User: A phenylalanine on a strand, flanked by helices, marks this site on a DNA-binding response regulator from a Bacillota bacterium. How do replacements in a helical minibinder affect binding there?

Target: MRALIVYSKQGNVEQLAKGLSEVLKKGNCQVQLLEADANGAGPISGAPYDLVIMGSPTLGFFGGKIAEDLTAVSSRLTRLEGKAAAAFVTPRLFGTAKSLKAVMALLEKQGAMVQDFAALQGQADVEQFGRRLLKLLGR

Starting binder: NLTPNDKLYLALAAERIKKYKKKGGKEGARQLALQLVVQNSGDAPLVVAEILNILYEQEGFSEAEVENVAKEALEKYRKIMQ

Folding the sequences together gives this model.
Amino acid sequence: MRALIVYSKQGNVEQLAKGLSEVLKKGNCQVQLLEADANGAGPISGAPYDLVIMGSPTLGFFGGKIAEDLTAVSSRLTRLEGKAAAAFVTPRLFGTAKSLKAVMALLEKQGAMVQDFAALQGQADVEQFGRRLLKLLGR
Amino acid sequence: NLTPNDKLYLALAAERIKKYKKKGGKEGARQLALQLVVQNSGDAPLVVAEILNILYEQEGFSEAEVENVAKEALEKYRKIMQ
């Protein structure tokens, strides 16, 4: 089982993505981390992966916005039709649900089947989300 | 014991189940709910109960239909945990 985690450079998302990678690796998944690069070019194939995960901070004074580096990299993702996918954000006081839906929409625009989603604040949230994703992957 | 994070998750789960029902009827809603129940099995019994309640209270599933989802989810969970 192989997972791809695409995460924004912004906020503390990298730390959460790395923590999630470690949970999945302990469950015997291979994990590829991919930091979003707004200036990157060329397709990123989803075909090798059983699960594609995207993560952004929740941005904006009232929340509800996601990082533009993640939006940019999402347009380079290919071969996601019918692919199992999941989304996460870091929470804010307001707009966490709206930002999470925005990450899910990026995946859905590429044809992925979003089957899990979470707001991740600390390691406990990461572990809970990872355990759900392992069950999604049959682990 | 539902945390604020659980309530957020359940609110989004309810929206997704309704969306799947619009696209694929009760079977679409059933398949998504089944997967969500399996994912939360063992760790979050209150979340599992609330997902099943979404089917019953919001999406027009009968008690027998919800029981069948729960039974199938338990079977899938047991195979994963072997």
């Amino acid at each position: 089982m192989r997972a791809l985690i695409v995460y924004s450079k912004q906020g503390n998302v990298e730390q959460l993505a790395k923590g999630l990678s470690e949970v999945l690796k302990k469950g015997n998944c291979q994990v590829q981390l991919l930091e979003a690069d707004a200036n990157g070019a060329g397709p990123i194939s989803g075909a090798p992966y059983d699960l594609v995960i995207m993560g952004s901070p929740t941005l904006g004074f009232f929340g509800g916005k996601i990082a533009e580096d993640l939006t940019a990299v999402s347009s380079r993702l290919t071969r996601l039709e019918g692919k199992a996918a999941a989304a996460f954000v870091t929470p804010r006081l307001f707009g966490t649900a709206k930002s999470l839906k925005a990450v899910m929409a990026l995946l859905e625009k590429q044809g992925a089947m979003v089957q899990d989603f979470a707001a991740l604040q600390g390691q406990a949230d990461v572990e809970q989300f990872g355990r759900r994703l392992l069950k999604l992957l049959g682990r | 014991n539902l945390t604020p994070n659980d309530k957020l998750y359940l609110a989004l789960a309810a929206e997704r189940i309704k969306k799947y029902k619009k696209k694929g009827g009760k079977e679409g809603a059933r398949q998504l709910a089944l997967q969500l129940v399996v994912q939360n099995s063992g760790d979050a019994p209150l979340v599992v109960a609330e997902i099943l309640n979404i089917l019953y209270e919001q999406e027009g599933f009968s008690e027998a239909e919800v029981e069948n989802v729960a039974k199938e989810a338990l079977e899938k969970y047991r195979k994963i945990m072997q």

Expert: All structures and binding effects here are computed estimates, untested by experiment. That phenylalanine is the target's F117. Replacements are always in the binder, and each design is compared with the parent, the best design so far.

User: Binder L12, in helix 1, packs against target L100, K101 and F117. What does L12→V do to complex formation?

Expert: It is predicted to leave it about the same, so the parent stays. Valine reaches only F117, and binder L8 loses target A97. Binder A13 now meets F117, which may compensate.

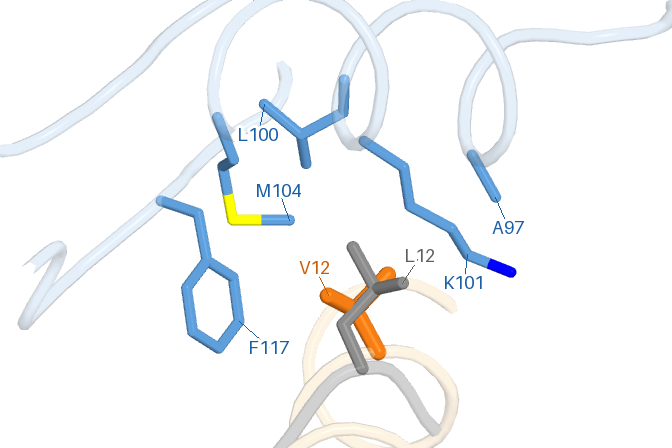
L12→V near target L100, K101 and F117, with the old side chain gray, the new orange and the target blue. Dashes in these pictures mark polar contacts in a single prediction; the description keeps to bonds found in a majority of the models.

User: Y9 rests on target F117 and R132. Q39, in helix 2, hydrogen-bonds to target D116 and the backbone of R132. Do Y9→D and Q39→S improve complementarity?

Expert: No, predicted binding worsens greatly, with no reliable pose. Both side chains shrink, probably leaving gaps, but their effects cannot be separated.

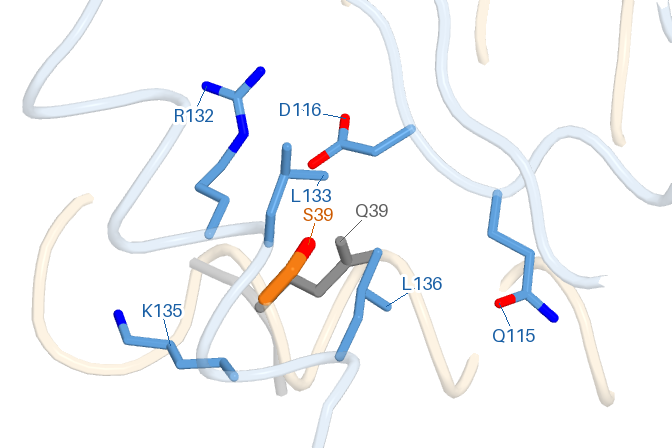
Q39→S near target D116, R132 and L136.

User: Besides Y9 and L12 on target F117, helix 1 has salt bridges from E15 to target K101 and R16 to target E108. What do Y9→H, L12→K, E15→D and R16→Q do to affinity?

Expert: They sharply reduce predicted affinity, and the binder's placement becomes uncertain. Putting charge on a hydrophobic patch while disturbing the salt bridges could explain it.

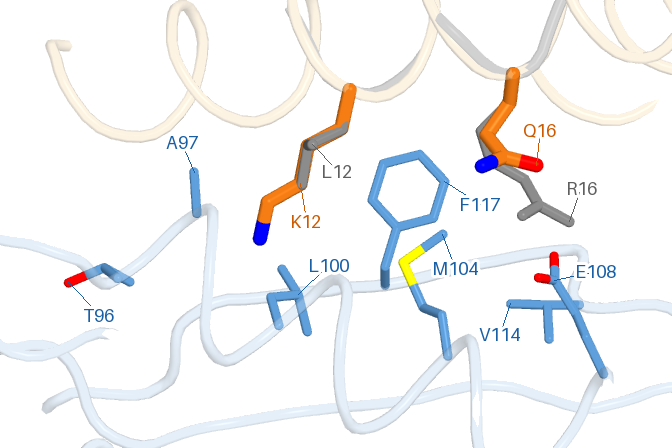
R16→Q and L12→K overlaid on the parent's pose, near target L100, E108 and F117.

User: Does Y9→E alone, replacing the ring against target F117 and R132, improve recognition?

Expert: No, predicted recognition worsens, and no convincing pose emerges. Glutamate could in principle pair with R132, but that apparently cannot make up for aromatic packing.

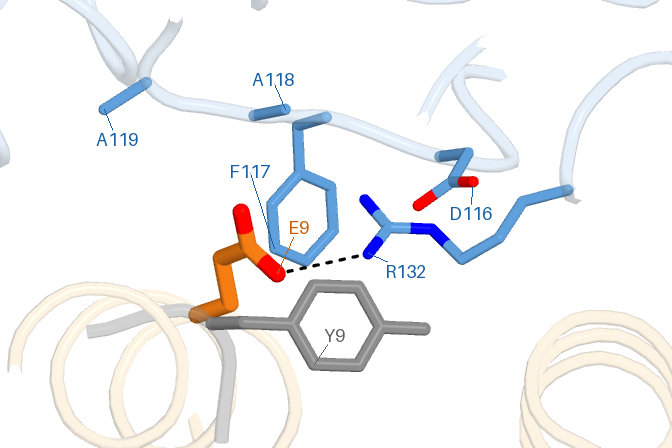
Y9→E near target D116, F117 and R132.

User: L8 touches target T96 and A97, and Q35 touches target L136. How would L8→F and Q35→T affect complex formation, alongside Y9→N and E15→Q at the contacts with target F117 and K101?

Expert: It is predicted to be strongly disfavored, without a dependable pose. Losing the Y9 ring is a plausible cause, though not isolated here.

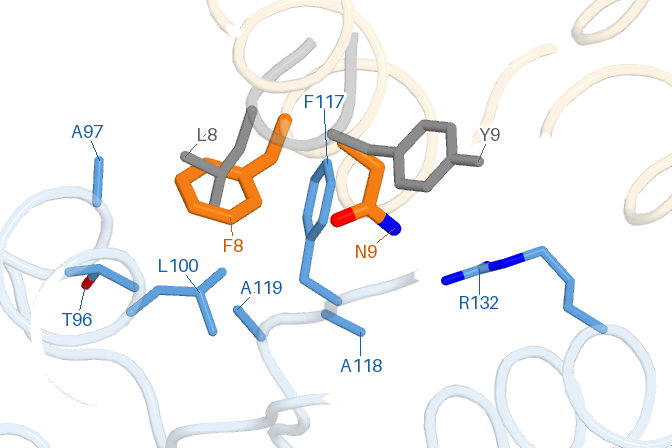
L8→F and Y9→N near target T96, A97 and F117.

User: Q39 bonds to target D116, loop residue D43 pairs with target R131 and K135, and Y77 and I80 in helix 4 pack on K135. Do Q39→E, D43→Y, Y77→Q and I80→H improve the fit?

Expert: No, modeled binding is much worse and the pose is unresolved. Glutamate may repel D116, while the other replacements disturb the surroundings of K135.

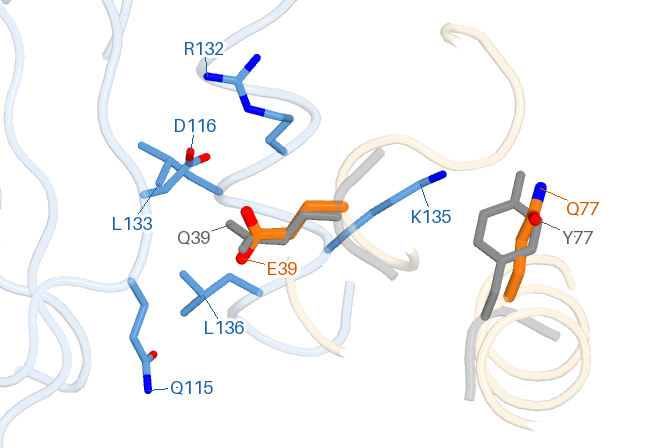
Q39→E and Y77→Q near target D116, R132 and K135.

User: L8 lies against target T96 and A97, while L46 in helix 3 has no stable contact. What do L8→Q and L46→E do to affinity?

Expert: They raise predicted affinity, and this design becomes the parent. Q8 only grazes the target, and E46 stays clear. Binder Y9 gains a hydrogen bond to target D116, and Q39 trades the backbone of target R132 for that of Q115. Binder N5 loses its bonds to target A119 and D125. The binder may settle differently, but neither replacement can take sole credit.

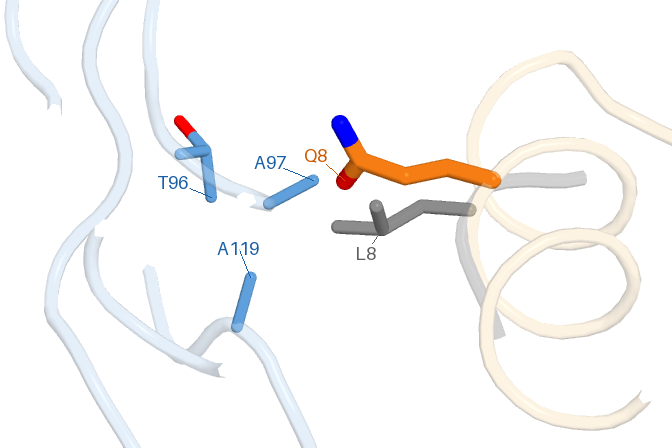
L8→Q near target T96, A97 and A119.

User: R16 pairs with target E108, Y20 bonds to the backbone of target V114, L36 brushes target Q115 and D116, and D43 pairs with target R131 and K135. Do R16→Y, Y20→F, L36→R and D43→E improve recognition?

Expert: No, it is predicted to be far poorer, with no trustworthy pose. Removing R16's charge and Y20's hydroxyl probably costs polar anchors.

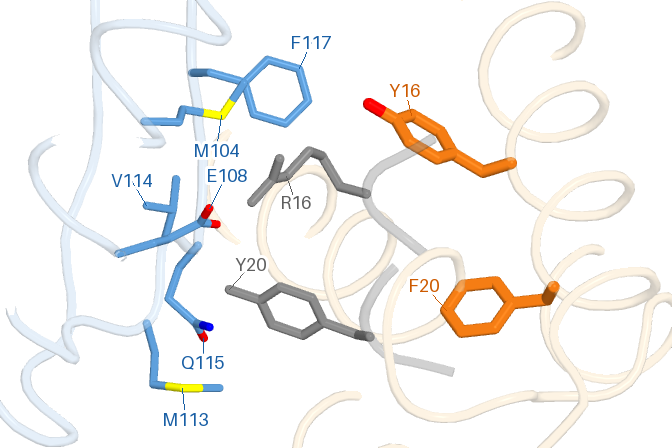
R16→Y and Y20→F overlaid on the parent's pose, near target E108, M113 and V114.

User: L12 and R16 pack on target F117, N40 skims target R132, and I80 touches target K135, G138 and R139. What happens to complex formation with L12→W, R16→V, N40→W and I80→F?

Expert: It is predicted to be heavily disfavored, and no clear pose appears. The large rings may crowd the interface, and valine cannot form R16's salt bridge.

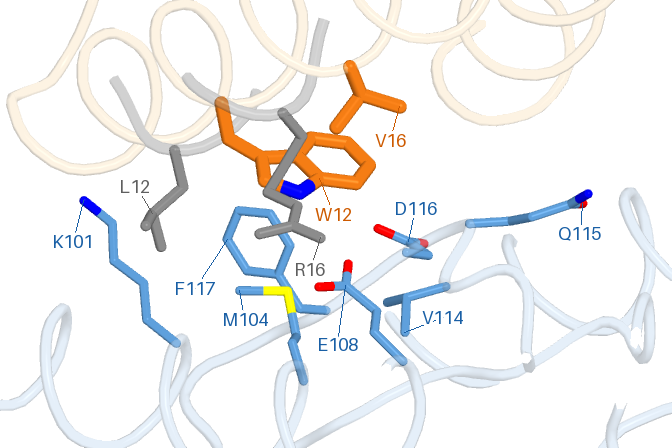
L12→W and R16→V near target K101, E108 and F117.

User: Q39 bonds to target D116 and the backbones of Q115 and K135, and packs on R132 and L136. Does Q39→N improve complementarity?

Expert: Yes, predicted binding improves greatly, making this the parent. Asparagine keeps those hydrogen bonds and adds one to the backbone of target L136. Binder L12 now packs on target M104, and L36 on target D116. The same amide on a shorter stem seems to let the surfaces sit closer.

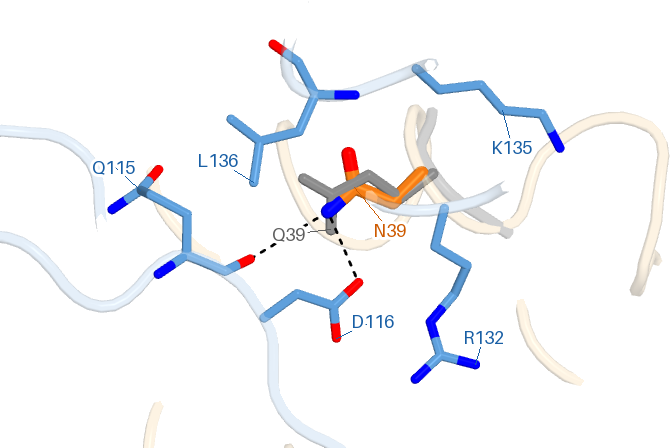
Q39→N near target Q115, D116, K135 and L136.

User: Y9 and R16 contact target F117, Q35 meets target Q115 and L136, and D43 pairs with target R131 and K135. What do Y9→R, R16→I, Q35→M and D43→N do to affinity?

Expert: Predicted affinity falls steeply, leaving the pose in doubt. Losing the ring and the charges at 16 and 43 may all contribute.

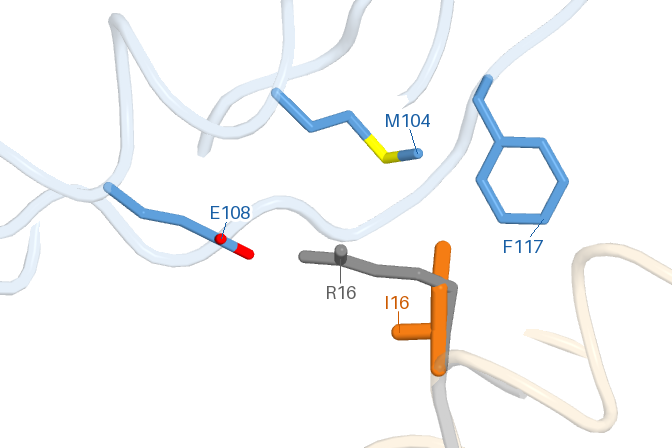
R16→I overlaid on the parent's pose, near target M104, E108 and F117.

User: Y9, L12 and R16 surround target F117, while N40 grazes target R132 and K135. Do Y9→F, L12→A, R16→K and N40→A improve recognition?

Expert: No, predicted recognition is much worse, with no settled pose. Phenylalanine lacks the hydroxyl for bonding to target D116, and alanine offers little packing, so these modest changes may add up.

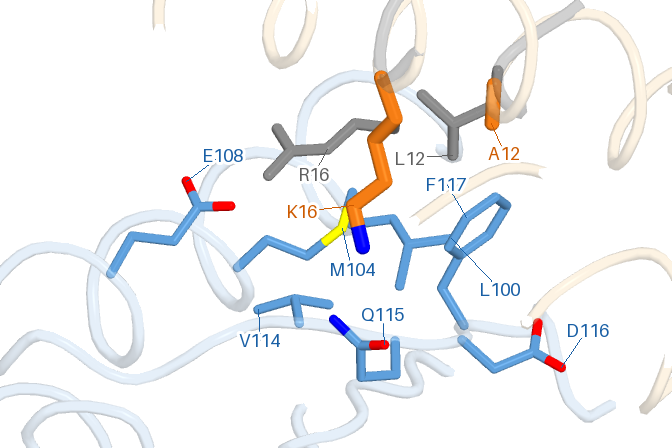
L12→A and R16→K overlaid on the parent's pose, near target L100, E108 and F117.

User: L36 packs on target D116, and loop residue S41 bonds through its backbone to target K135. How do L36→K and S41→W affect complex formation?

Expert: It is predicted to be strongly disfavored, and the binder finds no reliable position. Tryptophan may distort the loop, though lysine could also be responsible.

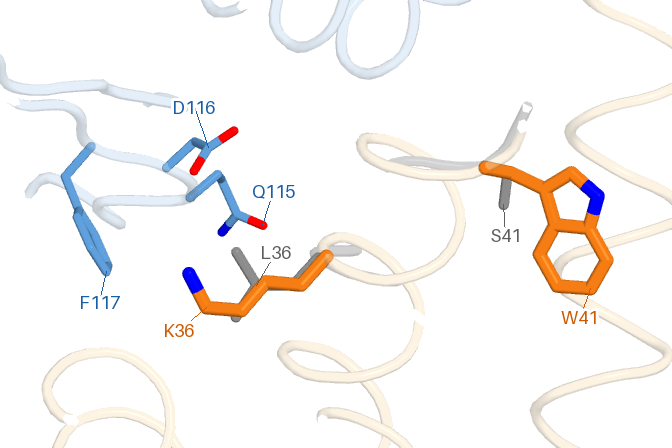
L36→K and S41→W, with target Q115, D116 and F117.

User: E15 pairs with target K101, K19 with target E108, L32 brushes target V114 and Q115, and N39 bonds to target D116. Do E15→M, K19→I, L32→Y and N39→D improve the fit?

Expert: No, modeled binding deteriorates greatly, without a credible pose. The salt bridges cannot form, and aspartate probably suits neither D116 nor nearby backbone carbonyls.

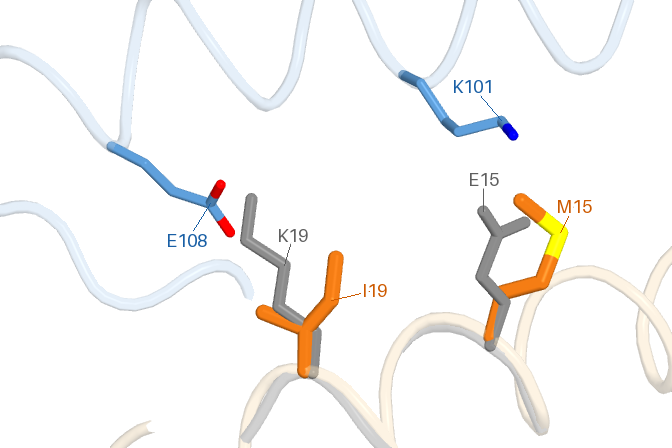
E15→M and K19→I overlaid on the parent's pose, near target K101 and E108.

User: L32 only skims target V114 and Q115, and I80 packs on target K135, G138 and R139. What do L32→T and I80→L do to affinity?

Expert: They reduce predicted affinity greatly. T32 has no lasting contact, and L80 misses R139. Binder Y20 and N39 lose their bonds to the backbones of target V114 and L136, while L12 shifts from target M104 to A97. A small repositioning may be costly, though these contacts do not fully explain so large a drop.

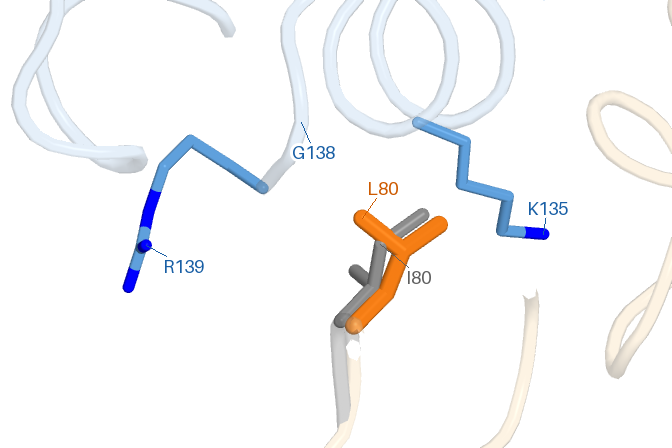
I80→L near target K135, G138 and R139.

User: Y20 and L32 sit by target V114, N39 bonds to target D116, and I80 touches target K135 and R139. Do Y20→K, L32→K, N39→A and I80→R improve recognition?

Expert: No, it is predicted to be far worse, with an uncertain pose. Alanine removes the amide's hydrogen bonds, and arginine may repel K135 and R139.

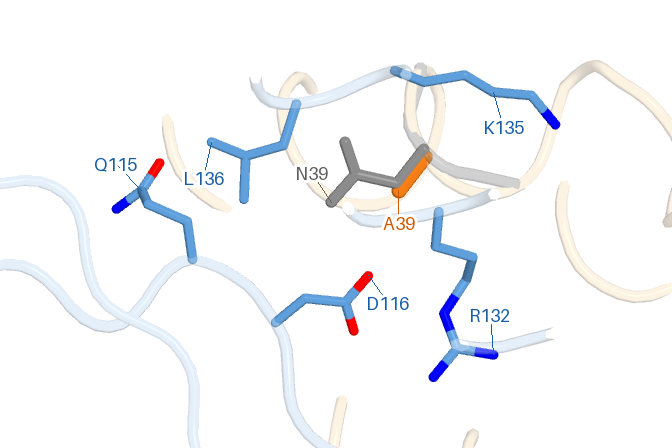
N39→A overlaid on the parent's pose, near target Q115, D116 and L136.

User: K79, in helix 4, has no stable target contact. What does K79→R do to complex formation?

Expert: It is predicted to be essentially unaffected, so the parent stays. Arginine keeps the charge and likewise stays off the target.

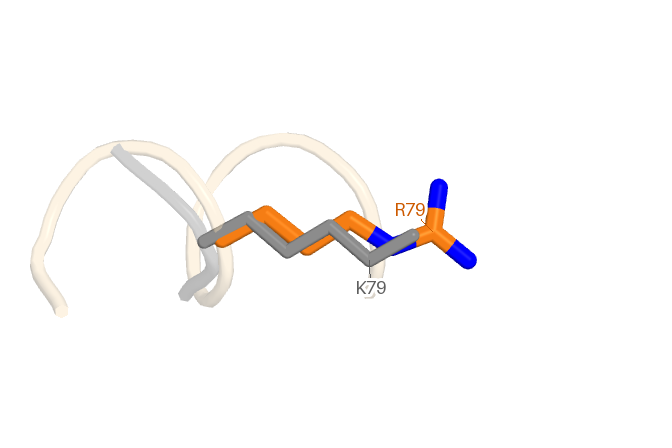
K79→R, with no target residue close enough to draw.

User: L12 packs on target L100, K101, M104 and F117, while A49 and Y56 in helix 3, and K79, make no steady contact. Do L12→I, A49→R, Y56→R and K79→R improve complementarity?

Expert: Yes, predicted binding improves, and this becomes the parent. I12 packs on target A97 and F117, binder Q8 settles against target T96, and the arginines stay off the interface. Isoleucine may fit better, or the arginines may act indirectly; the contacts do not settle it.

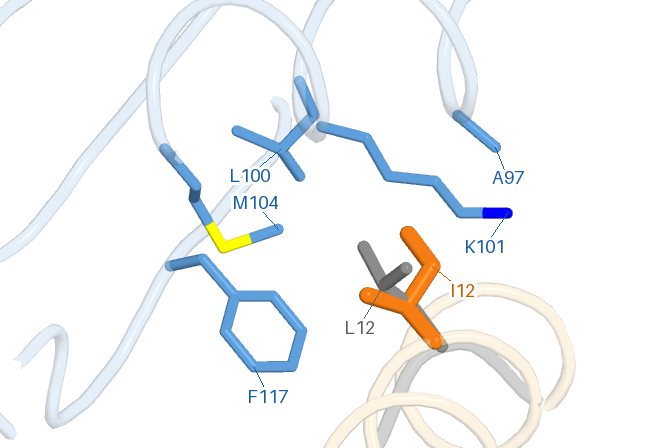
L12→I near target A97, L100, M104 and F117.

User: Q8 packs on target T96, and L36 on target D116. What do Q8→E and L36→R do to affinity?

Expert: They reduce predicted affinity. E8 only grazes T96 and A97. R36 reaches target F117 and the backbone of Q115, while binder R16 and N39 lose those respective contacts. Arginine may be displacing useful neighbors, though its effect is not isolated.

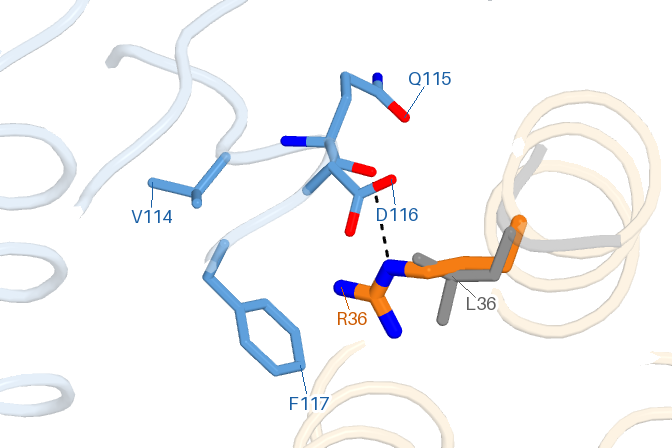
L36→R near target Q115, D116 and F117.

User: Which design is best overall, and what does this target want?

Expert: The best carries L8→Q, L12→I, Q39→N, L46→E, A49→R, Y56→R and K79→R. It is predicted to bind far better than the start, with a confidently modeled interface.

Final binder: NLTPNDKQYLAIAAERIKKYKKKGGKEGARQLALQLVVNNSGDAPEVVREILNILREQEGFSEAEVENVAKEALEKYRRIMQ

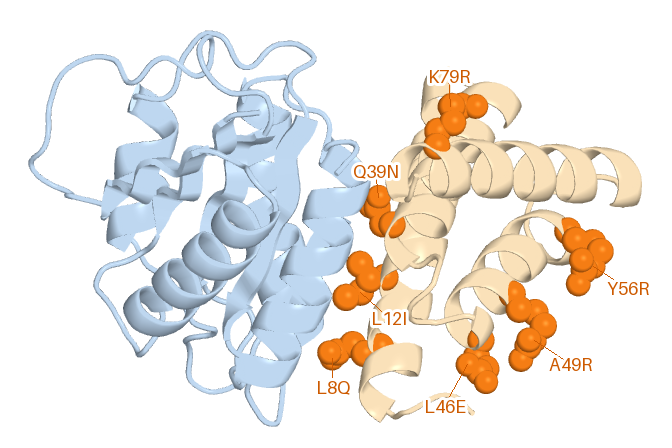
The final complex, with the target pale blue, the binder pale orange and side chains differing from the start as orange spheres.

The predictions favor covering target F117 with binder Y9, a medium-sized aliphatic residue at 12, and R16. They favor a short, neutral amide at binder 39, bonding to target D116 and the nearby backbone; this is the clearest gain from a single replacement.

Around that core, the favored design matches charges: binder E15 with target K101, R16 and K19 with target E108, and D43 with target R131 and K135. Binder Y20 bonds to the backbone of target V114, while Y77 and I80 pack on target K135. Support for these comes from contacts and combined replacements, so their individual importance is less certain.

The predictions argue against trading Y9's ring for an acid and, more tentatively, against acids at 39, long basic side chains at 36, bulky rings at 12 or 41, and removal of the salt bridges.